# A nanobody interface with transcription elongation factor GreA

The target is GreA from Deinococci, a bacterial transcription elongation factor that helps stalled RNA polymerase resume its work. The binder is a 121-residue nanobody.

Target sequence: MPKEPVKMTARGLEKLKEELRYLKEEKRQELADYMGAALADGDLRESAAYDEARLLQSANEARIADLEELLHRAVVVENDGADAGVARLGASLTLAGEDGENLVFHLVGTHEADILEGRVSDESPLGQNLLGKRVGDQVVVTSPNGASSVFQVVNVSFE

Starting nanobody: QVQLVESGGGLVQAGDSLRLSCAASGLALRLYIVGWFRQAPGREREFVASISYNGDISYGTDSVKGRFAISRDNAKNTMYLQMNSLKPEDTAVYYCAAGQSFSSISDIEYWGQGTQVTVSS

A model of the two together, with the target as the first chain:
């Protein structure tokens, strides 16, 4: 059965395409060169460098395959300006806390998510709480340790 | 044996600059996503900055914006964090990190032992 389309932002699609290009066109060669240097050293066949190179090659090929599959299924969600003040896929939200803490989140597709950069999947619990929000709305944010804090949306924008 | 060793930390005054270094052995940094995290006492480890293997740079949010610069010297197998206009809230142990994914802290494969940065007012 065909797999479901994967929704993402235009930025996300471009980043995945560039990652795939880099992995196929540059990182493969970098890994081959690294492996060749490790083998030429003789002792390194039993070393951390050789083992590292083999693991990285395997990981690289696995990521390439994943990216090719994702890009085959990708559907870009365009933002045409309708309801520009409402959070949906592609939105950036600024949340203000009671203690002066500001958080910025970007609503993105699951395969573009990166919580360390504040890129939150629209399918995640946090992403679902952000969907549909507008300036003035409240959002509960739960930290990794289980503590919850209430924030107010102070900005919604689209790139 | 993989090893990441941070250096360059210390005690400075607010407004000063520091450059942190992370020297790697047992791995080639150019083949990894590499970055810096920091942890202040009683706080969770916080993302500061990263460089992807394709050269894309990411920074953590508001607290480092425009003041810190990450860089990598592949020939020396070393990563740097230039920290300018330091503030007391930048006080933390700074860790270098390397992995094939920085999507969450648990995905990161290698960590250094950390270097202390203390910024007095």
């Amino acid at each position: 059965m065909p797999k479901e389309p994967v929704k993402m932002t235009a930025r996300g699609l471009e980043k995945l395409k560039e990652e795939l290009r880099y992995l196929k066109e540059e990182k493969r060669q970098e890994l081959a060169d690294y492996m060749g240097a490790a083998l030429a050293d003789g002792d390194l066949r039993e070393s951390a460098a050789y083992d590292e190179a083999r693991l990285l090659q395997s990981a690289n090929e696995a990521r390439i395959a994943d990216l090719e599959e994702l890009l085959h299924r990708a559907v870009v969600v365009e933002n045409d300006g309708a309801d520009a003040g409402v959070a949906r896929l592609g939105a950036s939200l600024t949340l203000a806390g009671e203690d002066g803490e500001n958080l910025v989140f970007h609503l993105v597709g699951t395969h573009e998510a990166d919580i360390l950069e504040g890129r939150v999947s629209d399918e995640s619990p946090l992403g679902q709480n952000l969907l549909g929000k507008r300036v003035g709305d409240q959002v509960v944010v739960t930290s990794p340790n289980g503590a919850s804090s209430v924030f107010q949306v102070v900005n919604v924008s689209f790139e | 044996q993989v090893q990441l060793v941070e250096s360059g930390g210390g005690l400075v005054q607010a407004g000063d600059s520091l450059r942190l270094s992370c020297a790697a052995s047992g791995l080639a940094l150019r083949l990894y996503i590499v970055g810096w995290f920091r942890q202040a006492p009683g706080r969770e480890r916080e993302f500061v900055a990263s460089i992807s293997y394709n050269g894309d740079i990411s920074y953590g949010t508001d607290s480092v914006k425009g003041r810190f610069a990450i860089s990598r010297d592949n020939a020396k197998n070393t990563m740097y964090l230039q920290m300018n206009s330091l503030k007391p809230e930048d006080t933390a142990v700074y860790y270098c990190a390397a992995g094939q994914s920085f999507s969450s802290i648990s995905d990161i494969e290698y960590w250094g032992q950390g270097t202390q940065v203390t910024v007095s007012s």

The site has two parts: a helical face that includes target Y22, K27, E30, L31, Y34, E52, L56 and R63, and a loop running from target A113 to E117. Numbering is sequential along each chain and follows no antibody scheme. Structures and effects on binding are a prediction model's estimates, presumably reasonable but never measured.

Each mutant is compared with the baseline, the best design so far, and its substitutions are carried forward only if it improves on that design. All substitutions are in the binder.

## The CDRs against the helices and loop

Introducing Q100F and S103F into CDR3 sharply lowers predicted affinity. Binder Q100 hydrogen-bonds to target K27 and packs against L56, while binder S103 grazes the target loop. The mutant has no reliable pose, so its contacts are unknown. Phenylalanine cannot replace the glutamine's hydrogen bond, and either ring might crowd the interface.

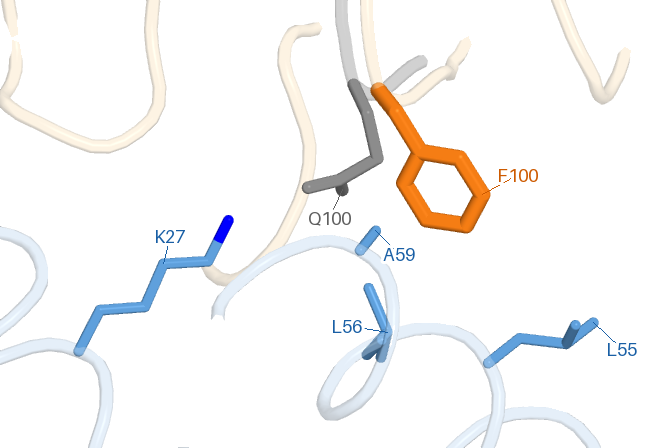
Q100F near target K27, L55, L56 and A59, with the old side chain gray, the new one orange and target residues blue. Here and below, any dashes link polar atoms that lie close in one sampled model; only those that persist from model to model count as bonds in the text.

Once F102L is introduced into CDR3, the modelled interaction weakens. The phenylalanine only brushes target D114 and L116, yet with leucine the binder is no longer placed with confidence. Such light contacts do not explain the loss.

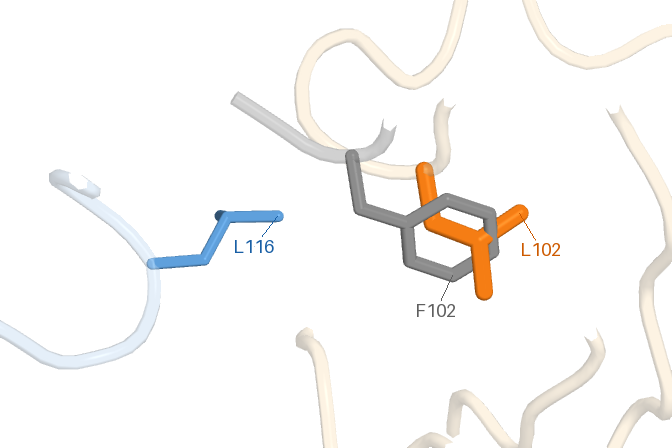
F102L beside target L116.

For A28R with R30Y in CDR1, the predicted call is no difference. Binder R28 rests on target Y34 as the alanine did, but lacks its backbone hydrogen bond to E52. Binder position 30 remains peripheral, and framework F37 loses its packing on target L116. These positions appear to tolerate new side chains without profiting from them.

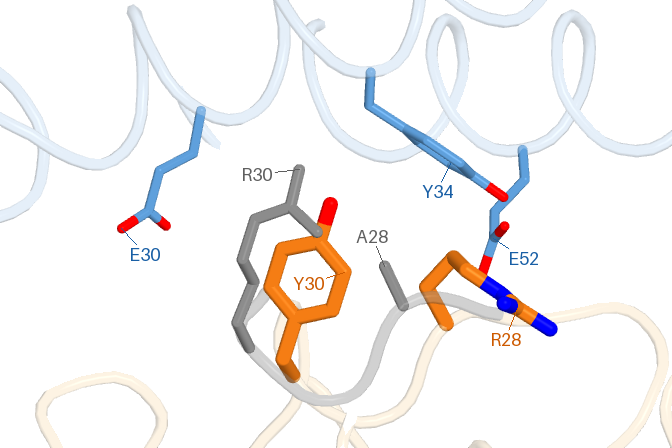
A28R and R30Y near target E30, Y34 and E52.

As a result of Y53M in CDR2 and Q100V in CDR3, computed affinity decreases. Binder Y53 packs on target Y22 and L23, with a backbone hydrogen bond to Y22, and valine cannot reproduce the side-chain bond from binder Q100 to target K27. The mutant's pose is uncertain, and neither substitution can be blamed alone.

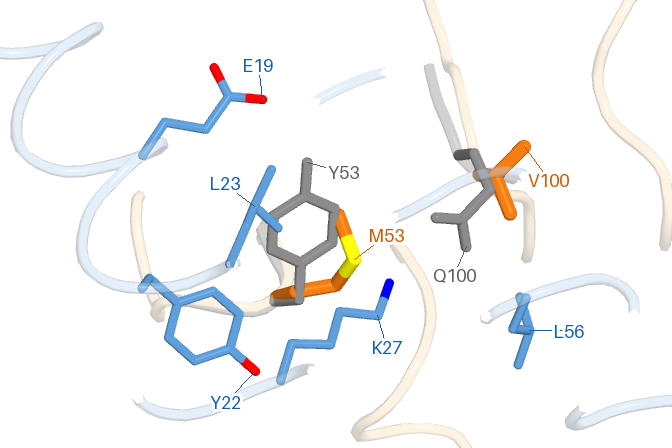
Y53M and Q100V with target E19, Y22, L23, K27 and L56.

Y53P alone is a predicted downgrade to binding, again without a dependable pose. Proline removes the ring that lay on target Y22 and L23, but it also restricts the backbone and lacks an amide hydrogen. It may therefore disturb the shape of CDR2 or its backbone bond to target Y22.

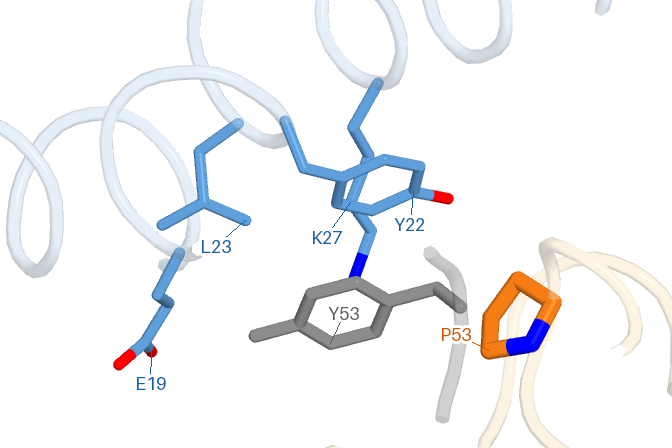
Y53P near target E19, Y22, L23 and K27.

Introducing R30I and S103P greatly reduces the binder's expected affinity. Binder R30 makes only glancing contact with target E30 and Y34, as binder S103 does with the loop, and the model cannot settle the mutant on the site. Proline may distort CDR3, although the pair does not isolate it.

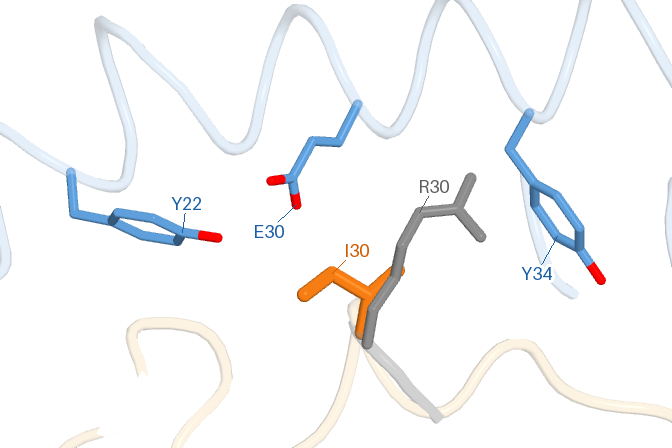
R30I, laid onto the earlier design's pose, near target Y22, E30 and Y34.

## The loop's edge and the contact with target E52

With F102N and S104N in CDR3, the predicted interaction weakens. Both original residues skim target L116, and the mutant's placement is unresolved. Polar amides may be poor neighbours for that leucine, though the contacts are too slight to establish this.

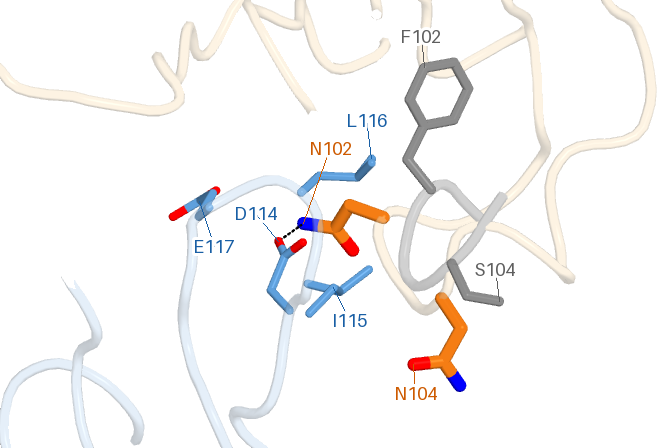
F102N and S104N beside target D114, I115, L116 and E117.

For F102R, the computed verdict is little change. Arginine turns a faint contact with target D114 into a salt bridge. Meanwhile, binder L31 loses its packing on target E30, and binder Q100 its hydrogen bond to target K27. The gain at the loop may be offset on the helices.

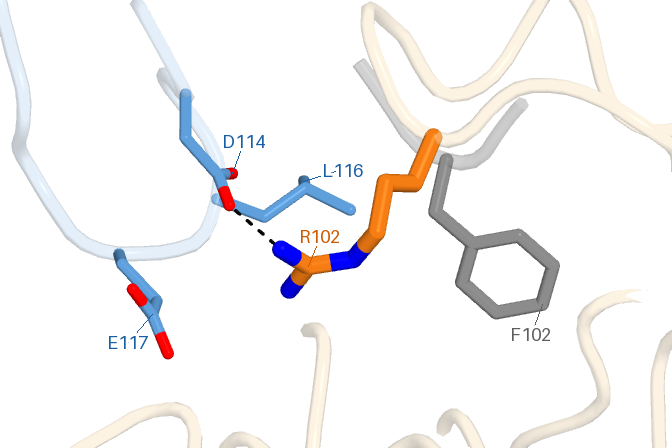
F102R near target D114, L116 and E117.

As a result of Y32F in CDR1, predicted affinity decreases. The tyrosine hydrogen-bonds to target E52 and packs on E52 and L56, whereas the mutant yields no trustworthy pose. Since only a hydroxyl is removed, its bond to the carboxylate probably helps anchor the binder.

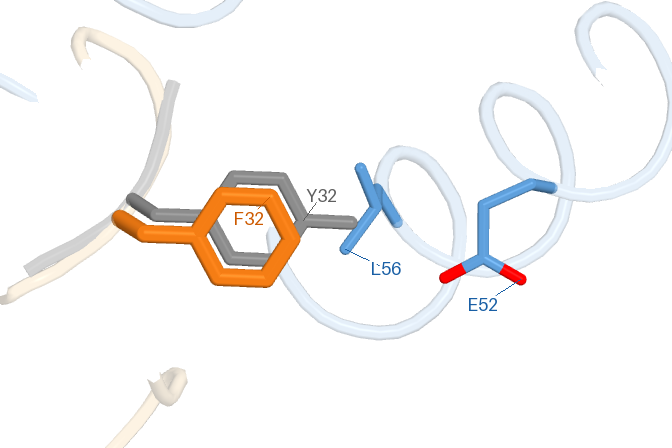
Y32F beside target E52 and L56.

S103K in CDR3 is an upgrade to modelled binding and enters the baseline. Where serine barely reached the target loop, the lysine residue forms a backbone-to-backbone hydrogen bond with target I115. Its positive charge lies near target R63, normally an unfavorable arrangement, so the benefit may come from better seating of the backbone.

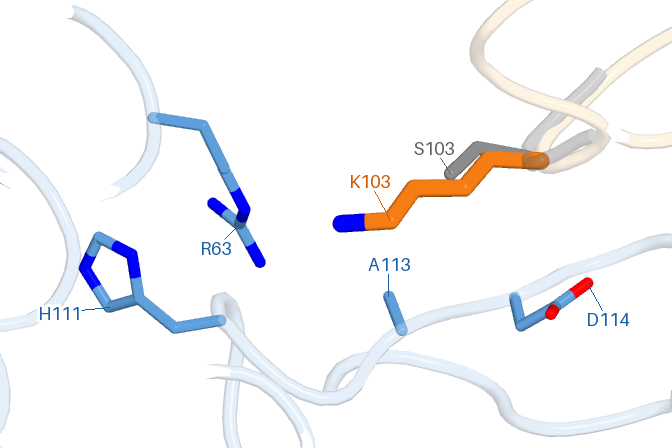
S103K among target R63, H111, A113 and D114.

## Binder positions 31, 53, 58 and 103

Introducing L31F in CDR1 and Y53G in CDR2 raises predicted affinity, and both are retained. Binder F31 keeps the leucine's packing on target E30, L31, Y34 and L56, and adds packing and a backbone hydrogen bond with K27. Binder G53 gives up the tyrosine's packing on target Y22, L23 and K27 but keeps the backbone bond to Y22. Binder K103 moves away from target R63 and exchanges its I115 bond for one to the A113 backbone. The larger residue at 31 may use room freed at 53, but their contributions cannot be separated.

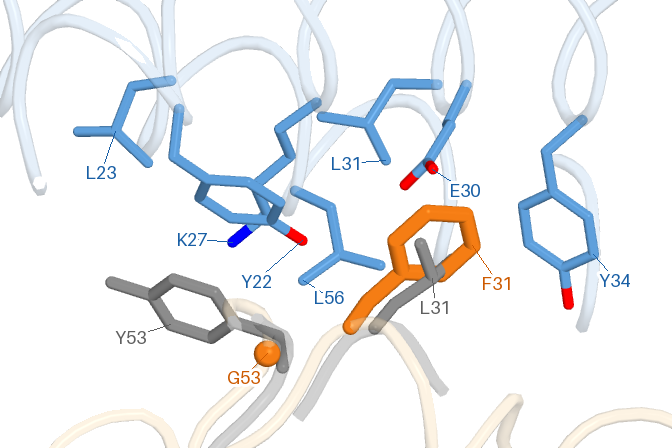
L31F and Y53G against target Y22, L23, K27, E30, L31, Y34 and L56.

Once S58N in CDR2 and K103F in CDR3 are introduced, the computed interaction weakens. Asparagine preserves the serine's hydrogen bond and packing with target E117. Phenylalanine loses the lysine's bond to the target A113 backbone and only grazes the loop, making it the likelier, though unproven, cause.

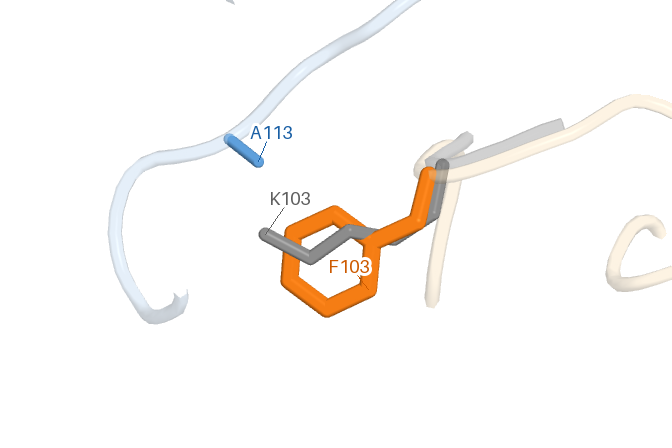
K103F beside target A113.

For F31M with G53Q, the predicted call is worse. Binder M31 keeps the backbone bond to target K27 but no longer packs on K27 or Y34. Binder Q53 packs on target Y22 in place of the glycine's backbone bond. Hydrogen bonds return from binder Q100 to target K27 and from binder K103 to target I115, apparently without making up for these losses.

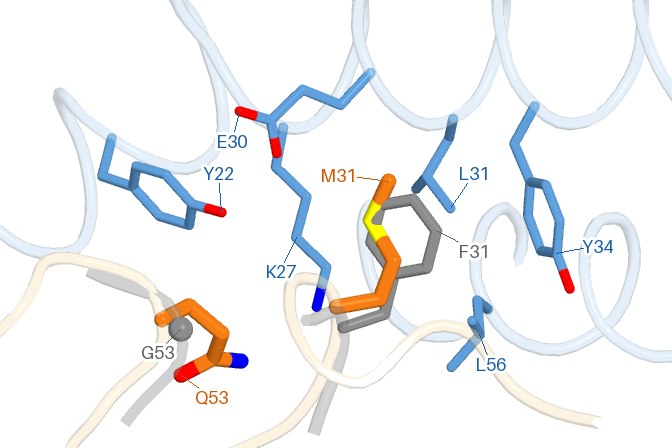
F31M and G53Q with target Y22, K27, E30, L31, Y34 and L56.

After K103R, expected affinity roughly holds, and lysine stays in the baseline. Arginine lacks the bond to the target A113 backbone and brings its charge close to target R63. That particular bond thus seems dispensable, and either long, basic side chain appears acceptable.

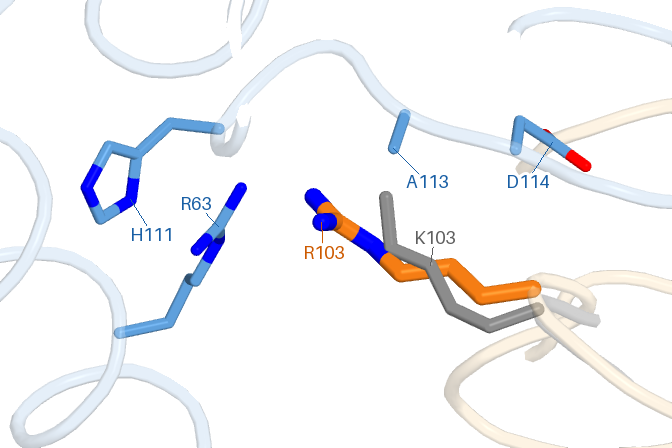
K103R among target R63, H111, A113 and D114.

S58G is a predicted upgrade to binding and is carried forward. Glycine gives up the serine's hydrogen bond and packing with target E117, but the backbone of neighbouring binder Y59 now bonds to that glutamate. Binder K103 packs on target D114 and trades its A113 bond for the backbone bond with I115, while binder G53 loses its bond to target Y22. Removing the side chain may let the target loop settle closer.

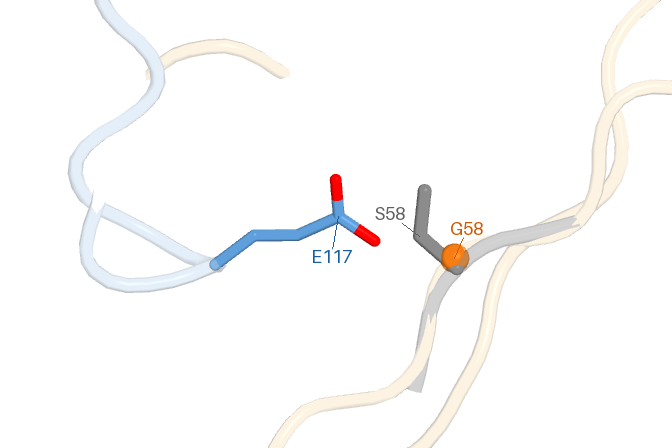
S58G beside target E117.

## CDR3 beside target I115 and L116

Introducing F102M and S104D raises modelled affinity, and both join the baseline. Binder F102, which by now packs on target L116, gives way to a methionine that only brushes D114 and L116. Binder D104 packs on target I115, which the serine scarcely touched. Binder K103 gains a backbone-to-backbone bond with target L116, despite again approaching R63. The pair may improve how the two backbones align.

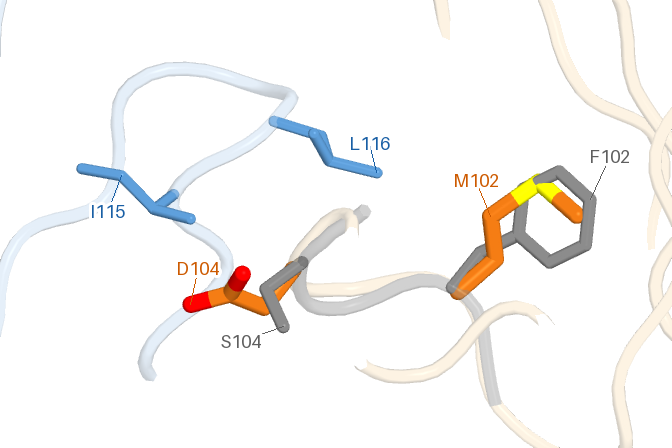
F102M and S104D near target I115 and L116.

Once I105G is introduced, the predicted interaction weakens. Both isoleucine and glycine make only marginal contact with target L116, so the contacts offer no explanation. Glycine may leave CDR3 too flexible.

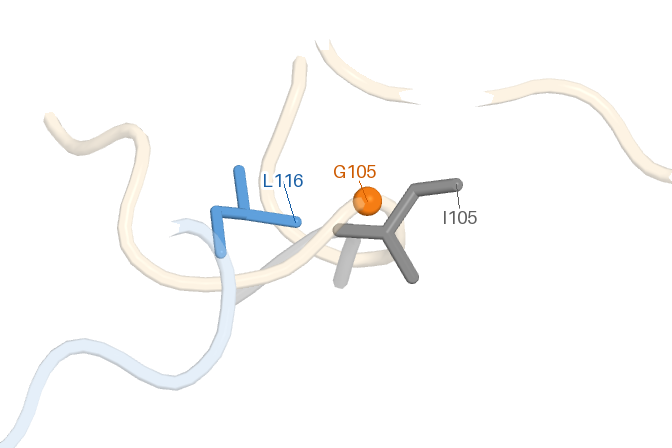
I105G near target L116.

For Y32S with D104L, the computed call is far worse. Binder S32 makes no stable target contact, losing the tyrosine's hydrogen bond to E52 and packing on L56. Binder L104 packs on target I115 as the aspartate did. Binder F31 also loses its bond to target K27 and binder Q100 its packing on target L56, although binder G53 regains its bond to target Y22. Given the Y32F result, losing the tyrosine is the more plausible cause.

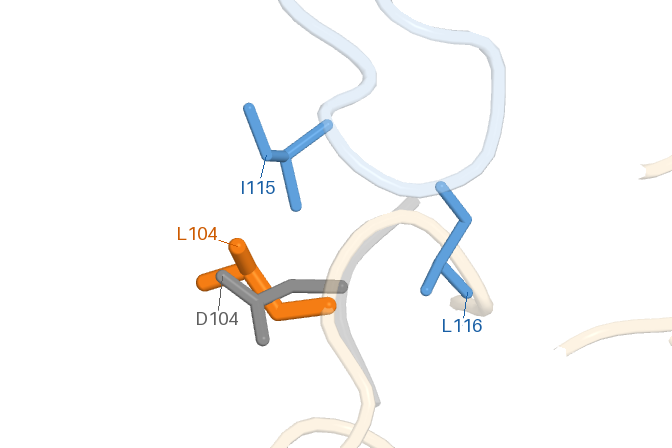
D104L beside target I115 and L116.

## The assembled interface

The best design carries L31F, Y53G, S58G, F102M, S103K and S104D. It is predicted to bind far better than the starting nanobody, with a confidently modelled interface that also includes a salt bridge from binder D56 to target K15.

Final nanobody: QVQLVESGGGLVQAGDSLRLSCAASGLALRFYIVGWFRQAPGREREFVASISGNGDIGYGTDSVKGRFAISRDNAKNTMYLQMNSLKPEDTAVYYCAAGQSMKDISDIEYWGQGTQVTVSS

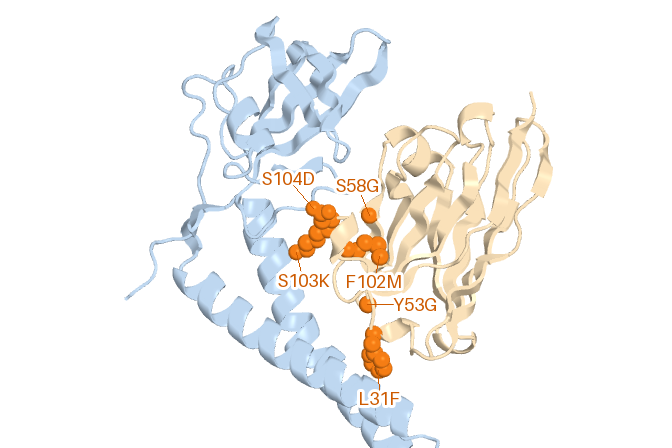
The final complex, with the target pale blue, the binder pale orange and side chains that differ from the start shown as orange spheres.

## What GreA wants from a binder

On the helical face, the predictions favor tyrosine at binder position 32, whose hydroxyl reaches target E52 while its ring rests on L56. They also favor a broad aromatic at binder 31, spanning target K27, E30, L31, Y34 and L56, tested together with glycine at binder 53. Binder Q100 packs on target L56, and both mutants that replace it fare worse, though each carries a second substitution.

At the target loop, the predictions favor backbone hydrogen bonds and close packing. Glycine at binder 58 accompanies the bond from binder Y59 to target E117, and framework F37 and F47 cover target L116. Binder 103 suits a long, basic residue, with lysine pairing its backbone to target I115 and L116. Methionine at binder 102 and aspartate at 104 are favored as a pair.

The predictions argue against removing the hydroxyl of binder Y32, and against proline at 53, leucine at 102 or glycine at 105. Phenylalanine and proline at binder 103 are also suspect, although they appear only in double mutants. An added salt bridge, such as that to target D114, need not improve predicted binding when contacts elsewhere are lost.